# A minibinder interface on the Plus3 domain of C651.09c

Target, the Plus3 domain of RNA polymerase-associated protein C651.09c from Schizosaccharomyces pombe: SANLYDLNAIRLGRKHVAEYMYHPIFESTVTGCFVRVKIGERDGQGVYRLCQVKGILESRKPYRVDGVLTKVSLECFHGRSKRVFDVNVLSNEPFSDHDFQRWHHQMMEDKLSMPSKNFVQRKLNDLRDMSK

Starting minibinder, 93 residues: GTFEQIQRLLRSVVANAKFKTDEDELRVLEVAYALVRVIRENPMNKEAVEKAKQEFLNLLLKLGAISKEEAEEAEREINELVEKLRKEVEAAQ

Folding the sequences together gives this model.
């Protein structure tokens, strides 16, 4: 099963997504990859969740990400919980051990399978192909 | 690589352009994406690339988003990078 380092290897940051969101193979490449999403603040500190991207959706209104206009939204899962996020709420920071442990706990509670190391390798190949 | 340079050039042209509405900007982004796709998939098809390039530049001019001088500069830069890409493709065969 994938560990923290495996998921960080296929993590998409806000800057990376903004650079590639118009790439011809963007949707197929990012589907299955992982993101660190800011879901709120507590005591002046961001609250984050590790999520898997399951698809790309079109937002109702266009918005800017690092100056680039887009309608791209990400369909993200944390366990069985689905949320749709714009790209601006993505963190550029790696997953922490806390992020991973919370996500792992949620996967176990929801009786969901962990991604395999083979799955991670396939997504790494996809990311390499998109950056050519 | 050269393809990545083409993507960055096209993104820069759109970023520096002046749009009256978000809808105009989205239209241009879709056409820029179409141009990127033609170049990636069919760089040796000069007719297809030229058609897509003109659709992109002409839309920008029609919308008043760039000047004629800016369009001419963008076209020179696109042509230079596309020709560089074609030579790389030919060398690989």
């Amino acid at each position: 099963s994938a560990n923290l380092y495996d998921l960080n290897a296929i993590r998409l940051g806000r800057k990376h997504v903004a650079e590639y969101m118009y790439h011809p193979i963007f949707e197929s490449t990012v589907t299955g990859c992982f993101v660190r999403v800011k879901i709120g603040e507590r005591d002046g500190q961001g609250v984050y969740r590790l999520c898997q991207v399951k698809g790309i959706l079109e937002s109702r209104k266009p918005y800017r990400v690092d100056g680039v206009l887009t309608k791209v939204s990400l369909e993200c899962f944390h366990g069985r919980s689905k949320r749709v996020f714009d790209v601006n709420v993505l963190s550029n920071e790696p997953f922490s051990d806390h992020d991973f442990q919370r996500w792992h706990h949620q996967m176990m509670e929801d009786k969901l399978s962990m991604p395999s190391k083979n799955f991670v390798q396939r997504k790494l190949n996809d990311l390499r192909d998109m950056s050519k | 690589g050269t393809f990545e340079q083409i993507q960055r050039l096209l993104r820069s042209v759109v970023a520096n352009a002046k749009f009256k509405t978000d809808e105009d900007e989205l239209r241009v982004l879709e056409v820029a994406y179409a141009l990127v796709r033609v170049i990636r998939e069919n760089p040796m098809n000069k007719e297809a690339v030229e058609k897509a390039k003109q659709e992109f530049l002409n839309l920008l001019l029609k919308l008043g988003a760039i000047s004629k001088e800016e369009a001419e500069e963008a076209e020179r830069e696109i042509n230079e990078l596309v020709e560089k890409l074609r030579k790389e493709v030919e060398a690989a065969q």

The site on the target includes a run of ring-bearing and nonpolar residues, Y20, M21, Y22, H23, P24 and I25, preceded by the acidic E19. A second patch sets nonpolar P62 and L69 among charged E58, R64 and K71, and the target's C-terminal residues, D129 to K132, complete the surface.

All structures and binding effects here are computed, and experiments might show something different. Each mutant is built on and compared with the parent sequence, meaning the best design up to that point.

## The binder's helices 1 and 2

Mutant 1 carries F3->Y in helix 1, with D22->I and V36->D in helix 2. The starting design cannot be placed reliably on the target, so the original residues have no assignable partners. Compared with the parent sequence, the mutant shows a loss of predicted affinity. Its own placement is also uncertain, so contacts cannot explain the loss.

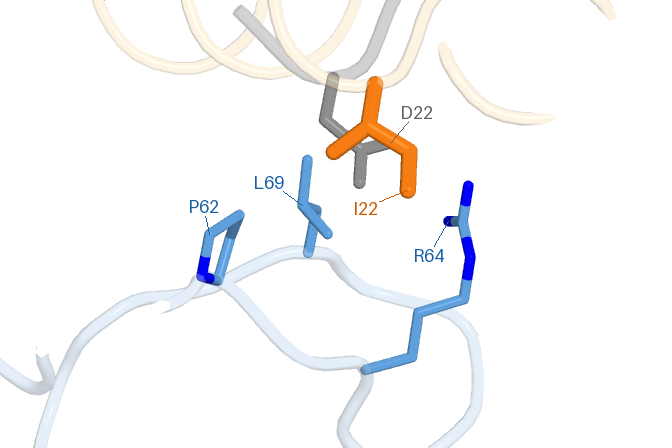
Binder D22->I with target P62, R64 and L69, showing the old side chain in gray, the new one in orange and target residues in blue. Here and below, any dashes link polar atoms that lie close in one sampled model; a bond that most other predictions lack is treated as absent in the text.

Mutant 2 makes the single substitution R11->K in helix 1, again with no known contacts for the old residue. The computed consequence for complex formation is negligible. Lysine keeps the positive charge, and the binder still has no well-defined position on the target.

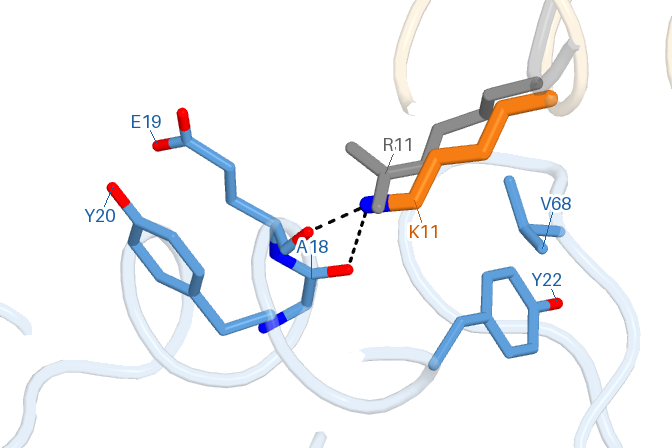
Binder R11->K with target A18, E19, Y20, Y22 and V68.

Mutant 3 combines R11->K with E25->W and R40->E in helix 2, whose original partners are likewise undefined. The predicted effect is unfavorable for binding. The helix 2 substitutions remove one charge and reverse another, but without a dependable complex the cause stays open. The starting design remains the parent sequence.

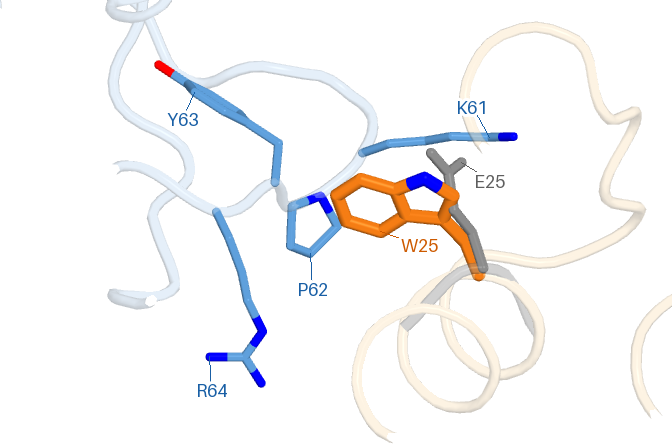
Binder E25->W with target K61, P62, Y63 and R64, the old binder superimposed on the new pose.

## The middle of helix 2

Mutant 4 carries Y33->K, replacing a tyrosine with no assignable contact. After this substitution, the predicted affinity is much higher. The binder now takes up a definite position, with K33 lying against target Y22. Lysine's flexible stem and positive tip both suit an aromatic face, and it may fit where the stiffer tyrosine does not. K33 is carried forward.

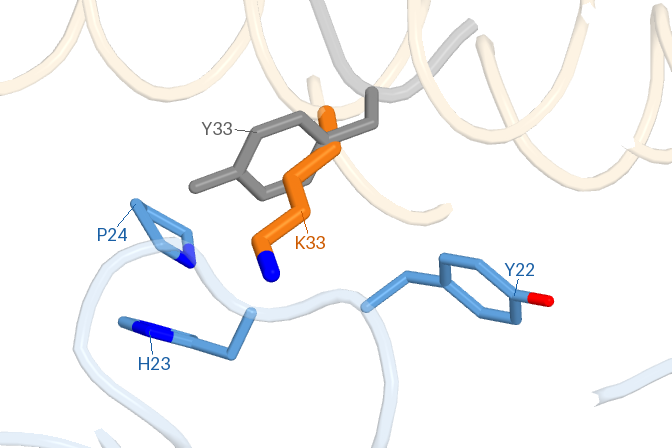
Binder Y33->K with target Y22, H23 and P24.

Mutant 5 introduces E25->Q, L29->N and R37->K. In the parent sequence, E25 forms a salt bridge with target R64 and rests on target L69, L29 lies against target Y22 and L69, and R37 meets target P24. Grafting these substitutions onto the parent greatly loosens its modelled grip, and the binder loses its defined placement. Neutralizing a salt bridge and making a nonpolar contact polar are both plausible causes, though neither is tested alone.

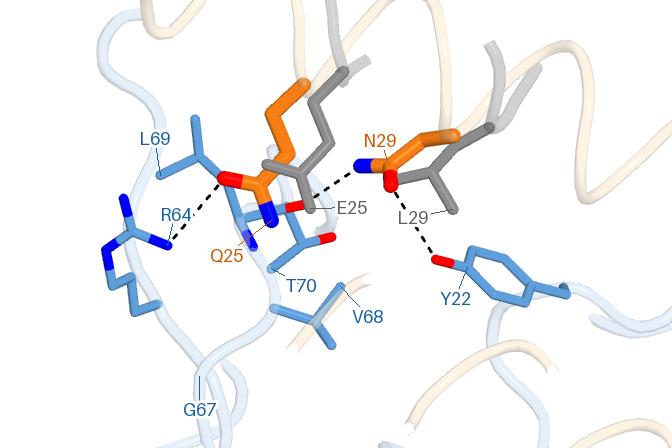
Binder L29->N and E25->Q with target Y22, R64, G67, V68, L69 and T70.

## Binder positions facing target E19 and P24

Mutant 6 carries R11->N, replacing a helix 1 arginine that hydrogen-bonds to the backbone of target E19. In the predictions, the substitution appears to be neutral. Asparagine makes the same backbone bond, which suggests that arginine's length and charge are dispensable here. Elsewhere, binder F3 reaches target P24 and binder E4 reaches target S131 and K132, while binder L26 leaves target K71. The parent sequence is unchanged.

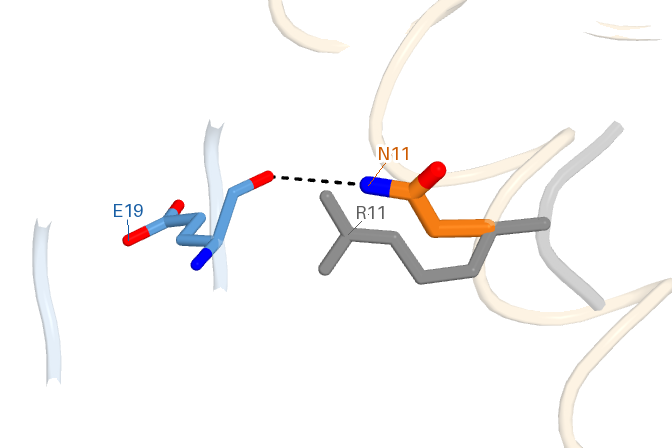
Binder R11->N with target E19.

Mutant 7 pairs R11->N with V36->M, where the helix 2 valine touches target P24. Relative to the parent sequence, this binder shows a large gain in predicted affinity. M36 spans target Y22 and P24, while N11 only grazes target E19. Binder F3 gains contact with target P24, and binder Q7 bonds to the backbone of target E19 and leans on target Y20.

Since R11->N alone is neutral, the gain points to M36, whose longer nonpolar side chain probably covers the two rings better than valine can. Both substitutions enter the parent sequence.

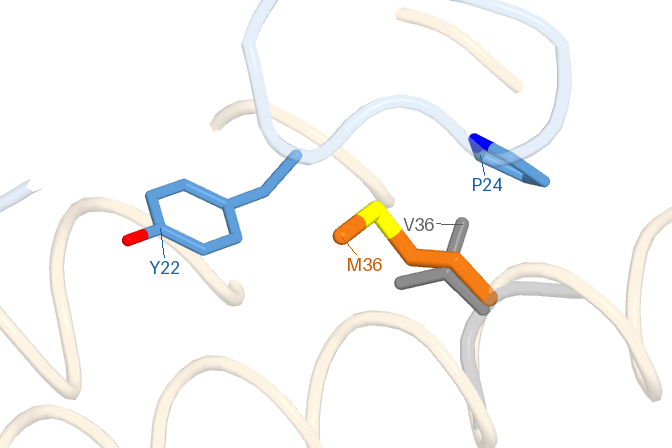
Binder V36->M with target Y22 and P24.

## The edges of the interface

Mutant 8 carries E4->G in helix 1 and R40->Y in helix 2. E4 hydrogen-bonds to target Y20, touches target S131 and makes a backbone-to-backbone bond with target K132, but also sits near the like charge of target E19. R40 rests on target I25. The modelled consequence for complex formation is little or no difference, and the parent sequence stands.

G4 keeps only the backbone bond, and Y40 covers target P24 as well as I25. Binder K33 and R37 lose target P24, and binder L26 lets go of target L69. The new ring contact and relief from charge repulsion may offset these losses.

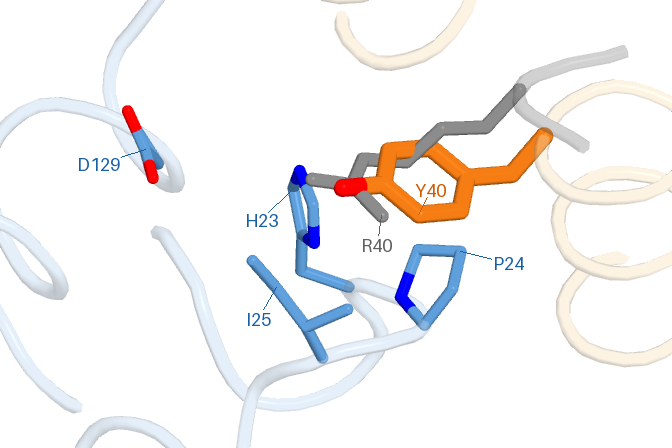
Binder R40->Y with target H23, P24, I25 and D129.

Mutant 9 combines F3->T, E4->K and R37->M. F3 sits against target H23 and P24, E4 has the contacts just described, and R37 both touches target P24 and hydrogen-bonds to its backbone. The computed effect is strongly unfavorable for binding.

T3 merely brushes target K132, K4 retains just its backbone bond, and M37 touches target P24 without the hydrogen bond. Binder Q7 loses target E19 and Y20, and binder M36 loses target Y22. A new salt bridge from binder R40 to target D129 and a contact between binder K33 and target H23 do not compensate. Removal of the F3 ring is a likely contributor, but the substitutions cannot be separated.

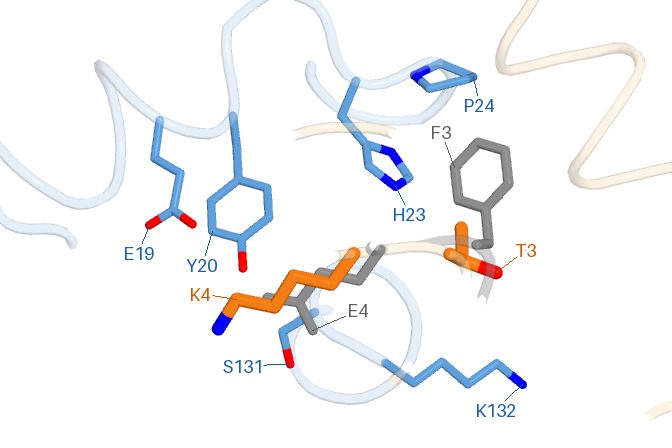
Binder E4->K and F3->T with target E19, Y20, H23, P24, S131 and K132.

Mutant 10 carries F3->Y and L26->Y. F3 contacts target H23 and P24, while L26 in helix 2 nestles among target P62, L69 and K71. After these substitutions, the expected affinity is much lower.

Y26 keeps the leucine's partners, adds target Y22 and T70, and hydrogen-bonds to target E58. Y3, however, has no lasting contact, binder E4 loses its bond to target Y20, and binder Q7 again leaves target E19 and Y20. Helix 1 seems to be displaced, whether by the added hydroxyl at position 3 or the bulk at 26, and extra contacts elsewhere do not make up for it.

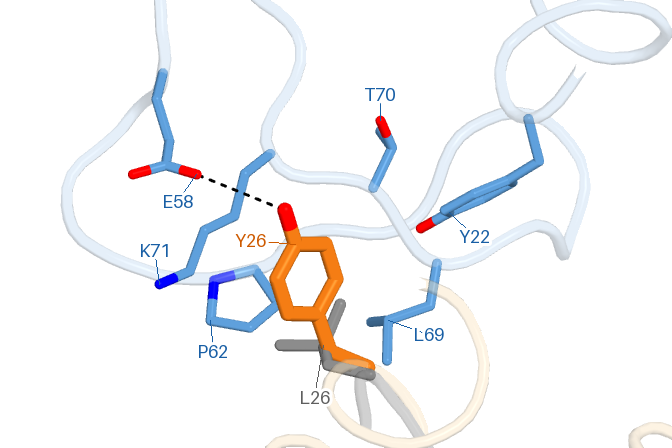
Binder L26->Y with target Y22, E58, P62, L69, T70 and K71.

## Around target Y20 and Y22

Mutant 11 introduces Q7->F and N11->M in helix 1 and E30->Y in helix 2. Q7 bonds to the backbone of target E19 and touches target Y20, while N11 and E30 make only glancing contact with target E19 and Y22, respectively. Adding the three to the parent sequence improves its predicted grip.

F7 lies against target Y20 and H23, and both M11 and Y30 meet target Y22. Binder E4 also settles against target Y20, and binder R8 hydrogen-bonds to it. Covering the target's rings with nonpolar surface probably outweighs the lost backbone bond, although no single substitution can take the credit. All three are carried forward.

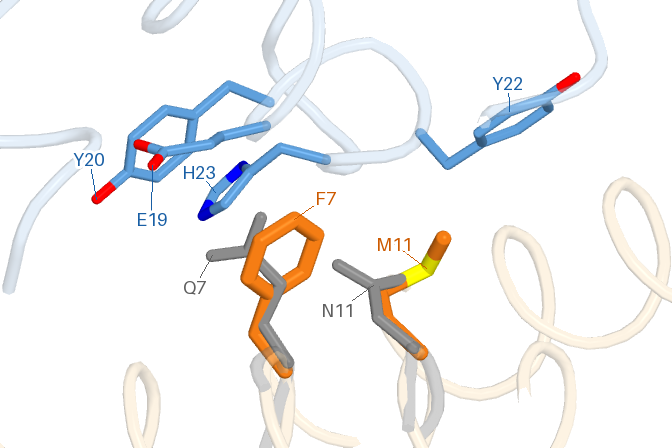
Binder Q7->F and N11->M with target E19, Y20, Y22 and H23.

Mutant 12 carries F7->L and R8->W. F7 contacts target Y20 and H23, and R8 forms a salt bridge with target E19 alongside its hydrogen bond to target Y20. As modelled, the pair appears to be neutral, and neither substitution is kept.

L7 reaches the same rings, suggesting that position 7 need not be aromatic. W8 only skims target Y20. The missing polar bonds may be balanced by new contacts from binder G1, L29 and R40 to target S131, L69 and H23, respectively.

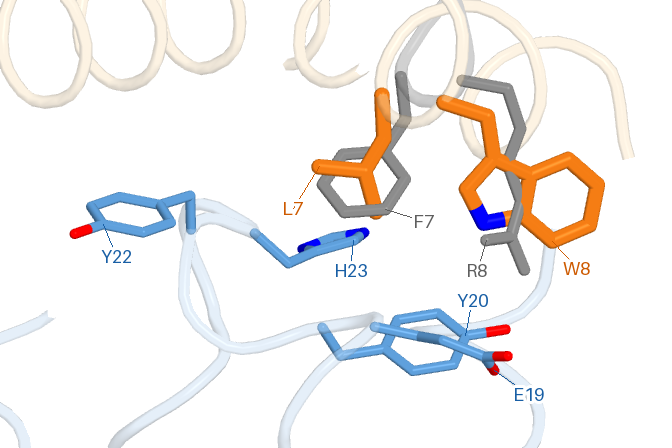
Binder F7->L and R8->W with target E19, Y20, Y22 and H23.

## The flanks of helix 2

Mutant 13 carries L26->H, replacing the leucine that sits among target P62, L69 and K71. Compared with the parent sequence, it shows a loss of predicted affinity. H26 touches only target K71. The more polar, flat imidazole is probably a poorer match for the nonpolar surface of target P62 and L69.

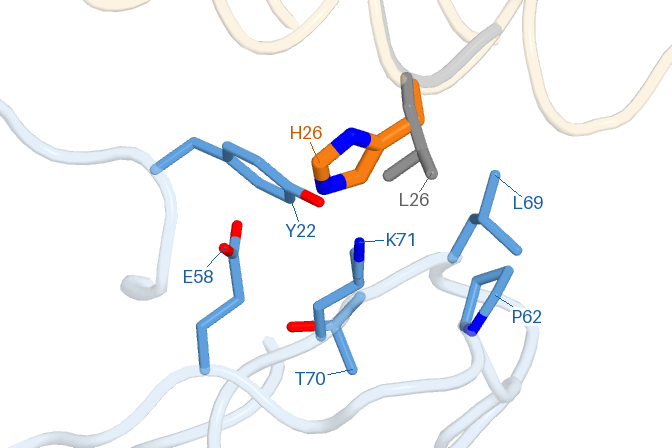
Binder L26->H with target Y22, E58, P62, L69, T70 and K71.

Mutant 14 combines V31->T, R37->K and R40->Y. V31 has no consistent contact with the target, R37 touches target P24, and R40 touches target I25. Predicted complex formation is about the same, so the parent sequence is retained.

T31 stays out of the interface, K37 hardly reaches target P24, and Y40 covers target P24 and I25, perhaps making up for position 37. Binder Y30 gains a hydrogen bond to target E58 and binder L29 meets target L69, while binder E4 no longer rests against target Y20.

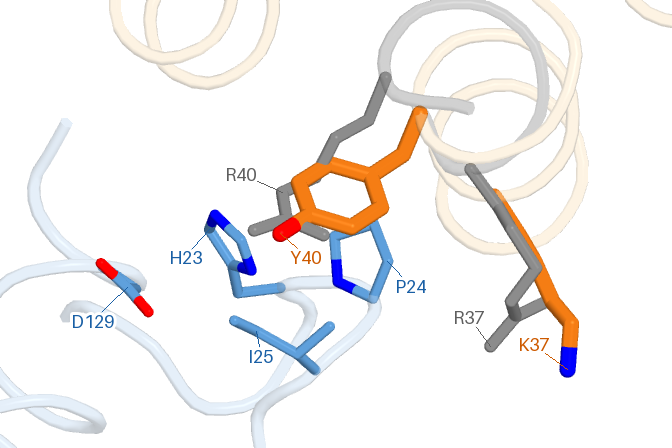
Binder R40->Y and R37->K with target H23, P24, I25 and D129.

## The whole interface

The best design overall is mutant 11, which differs from the start by Q7->F, R11->M, E30->Y, Y33->K and V36->M. It is predicted to bind far better than the start, with a confidently modelled interface.

Final sequence: GTFEQIFRLLMSVVANAKFKTDEDELRVLYVAKALMRVIRENPMNKEAVEKAKQEFLNLLLKLGAISKEEAEEAEREINELVEKLRKEVEAAQ

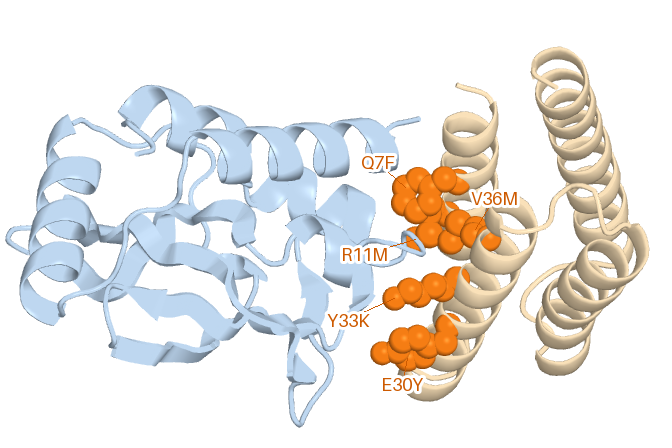
The final complex, with the target in pale blue, the binder in pale orange and the side chains that differ from the start as orange spheres.

The predictions favor a binder that covers the rings of target Y20, Y22, H23 and P24. On helix 1, that means phenylalanine at 3 and nonpolar side chains at 7 and 11, with E4 and R8 supplying polar contacts that seem replaceable. On helix 2, lysine at 33 and methionine at 36 have the clearest support, joined by L29 and Y30 around target Y22. At the second patch, the favored arrangement is leucine at 26 against target P62 and L69, with the binder's acidic D22 and E25 pairing with target R64. Binder positions 37 and 40 accept lysine and tyrosine together without a predicted gain.

The predictions argue against tyrosine at 33 and histidine at 26. On the weaker evidence of combined substitutions, they also argue against replacing F3, removing the acids at 22 or 25, and putting polar or charged residues at 29 or 36. Extra bulk at 26 deserves caution too, since more contacts at one edge can come with a loss of contact at the other.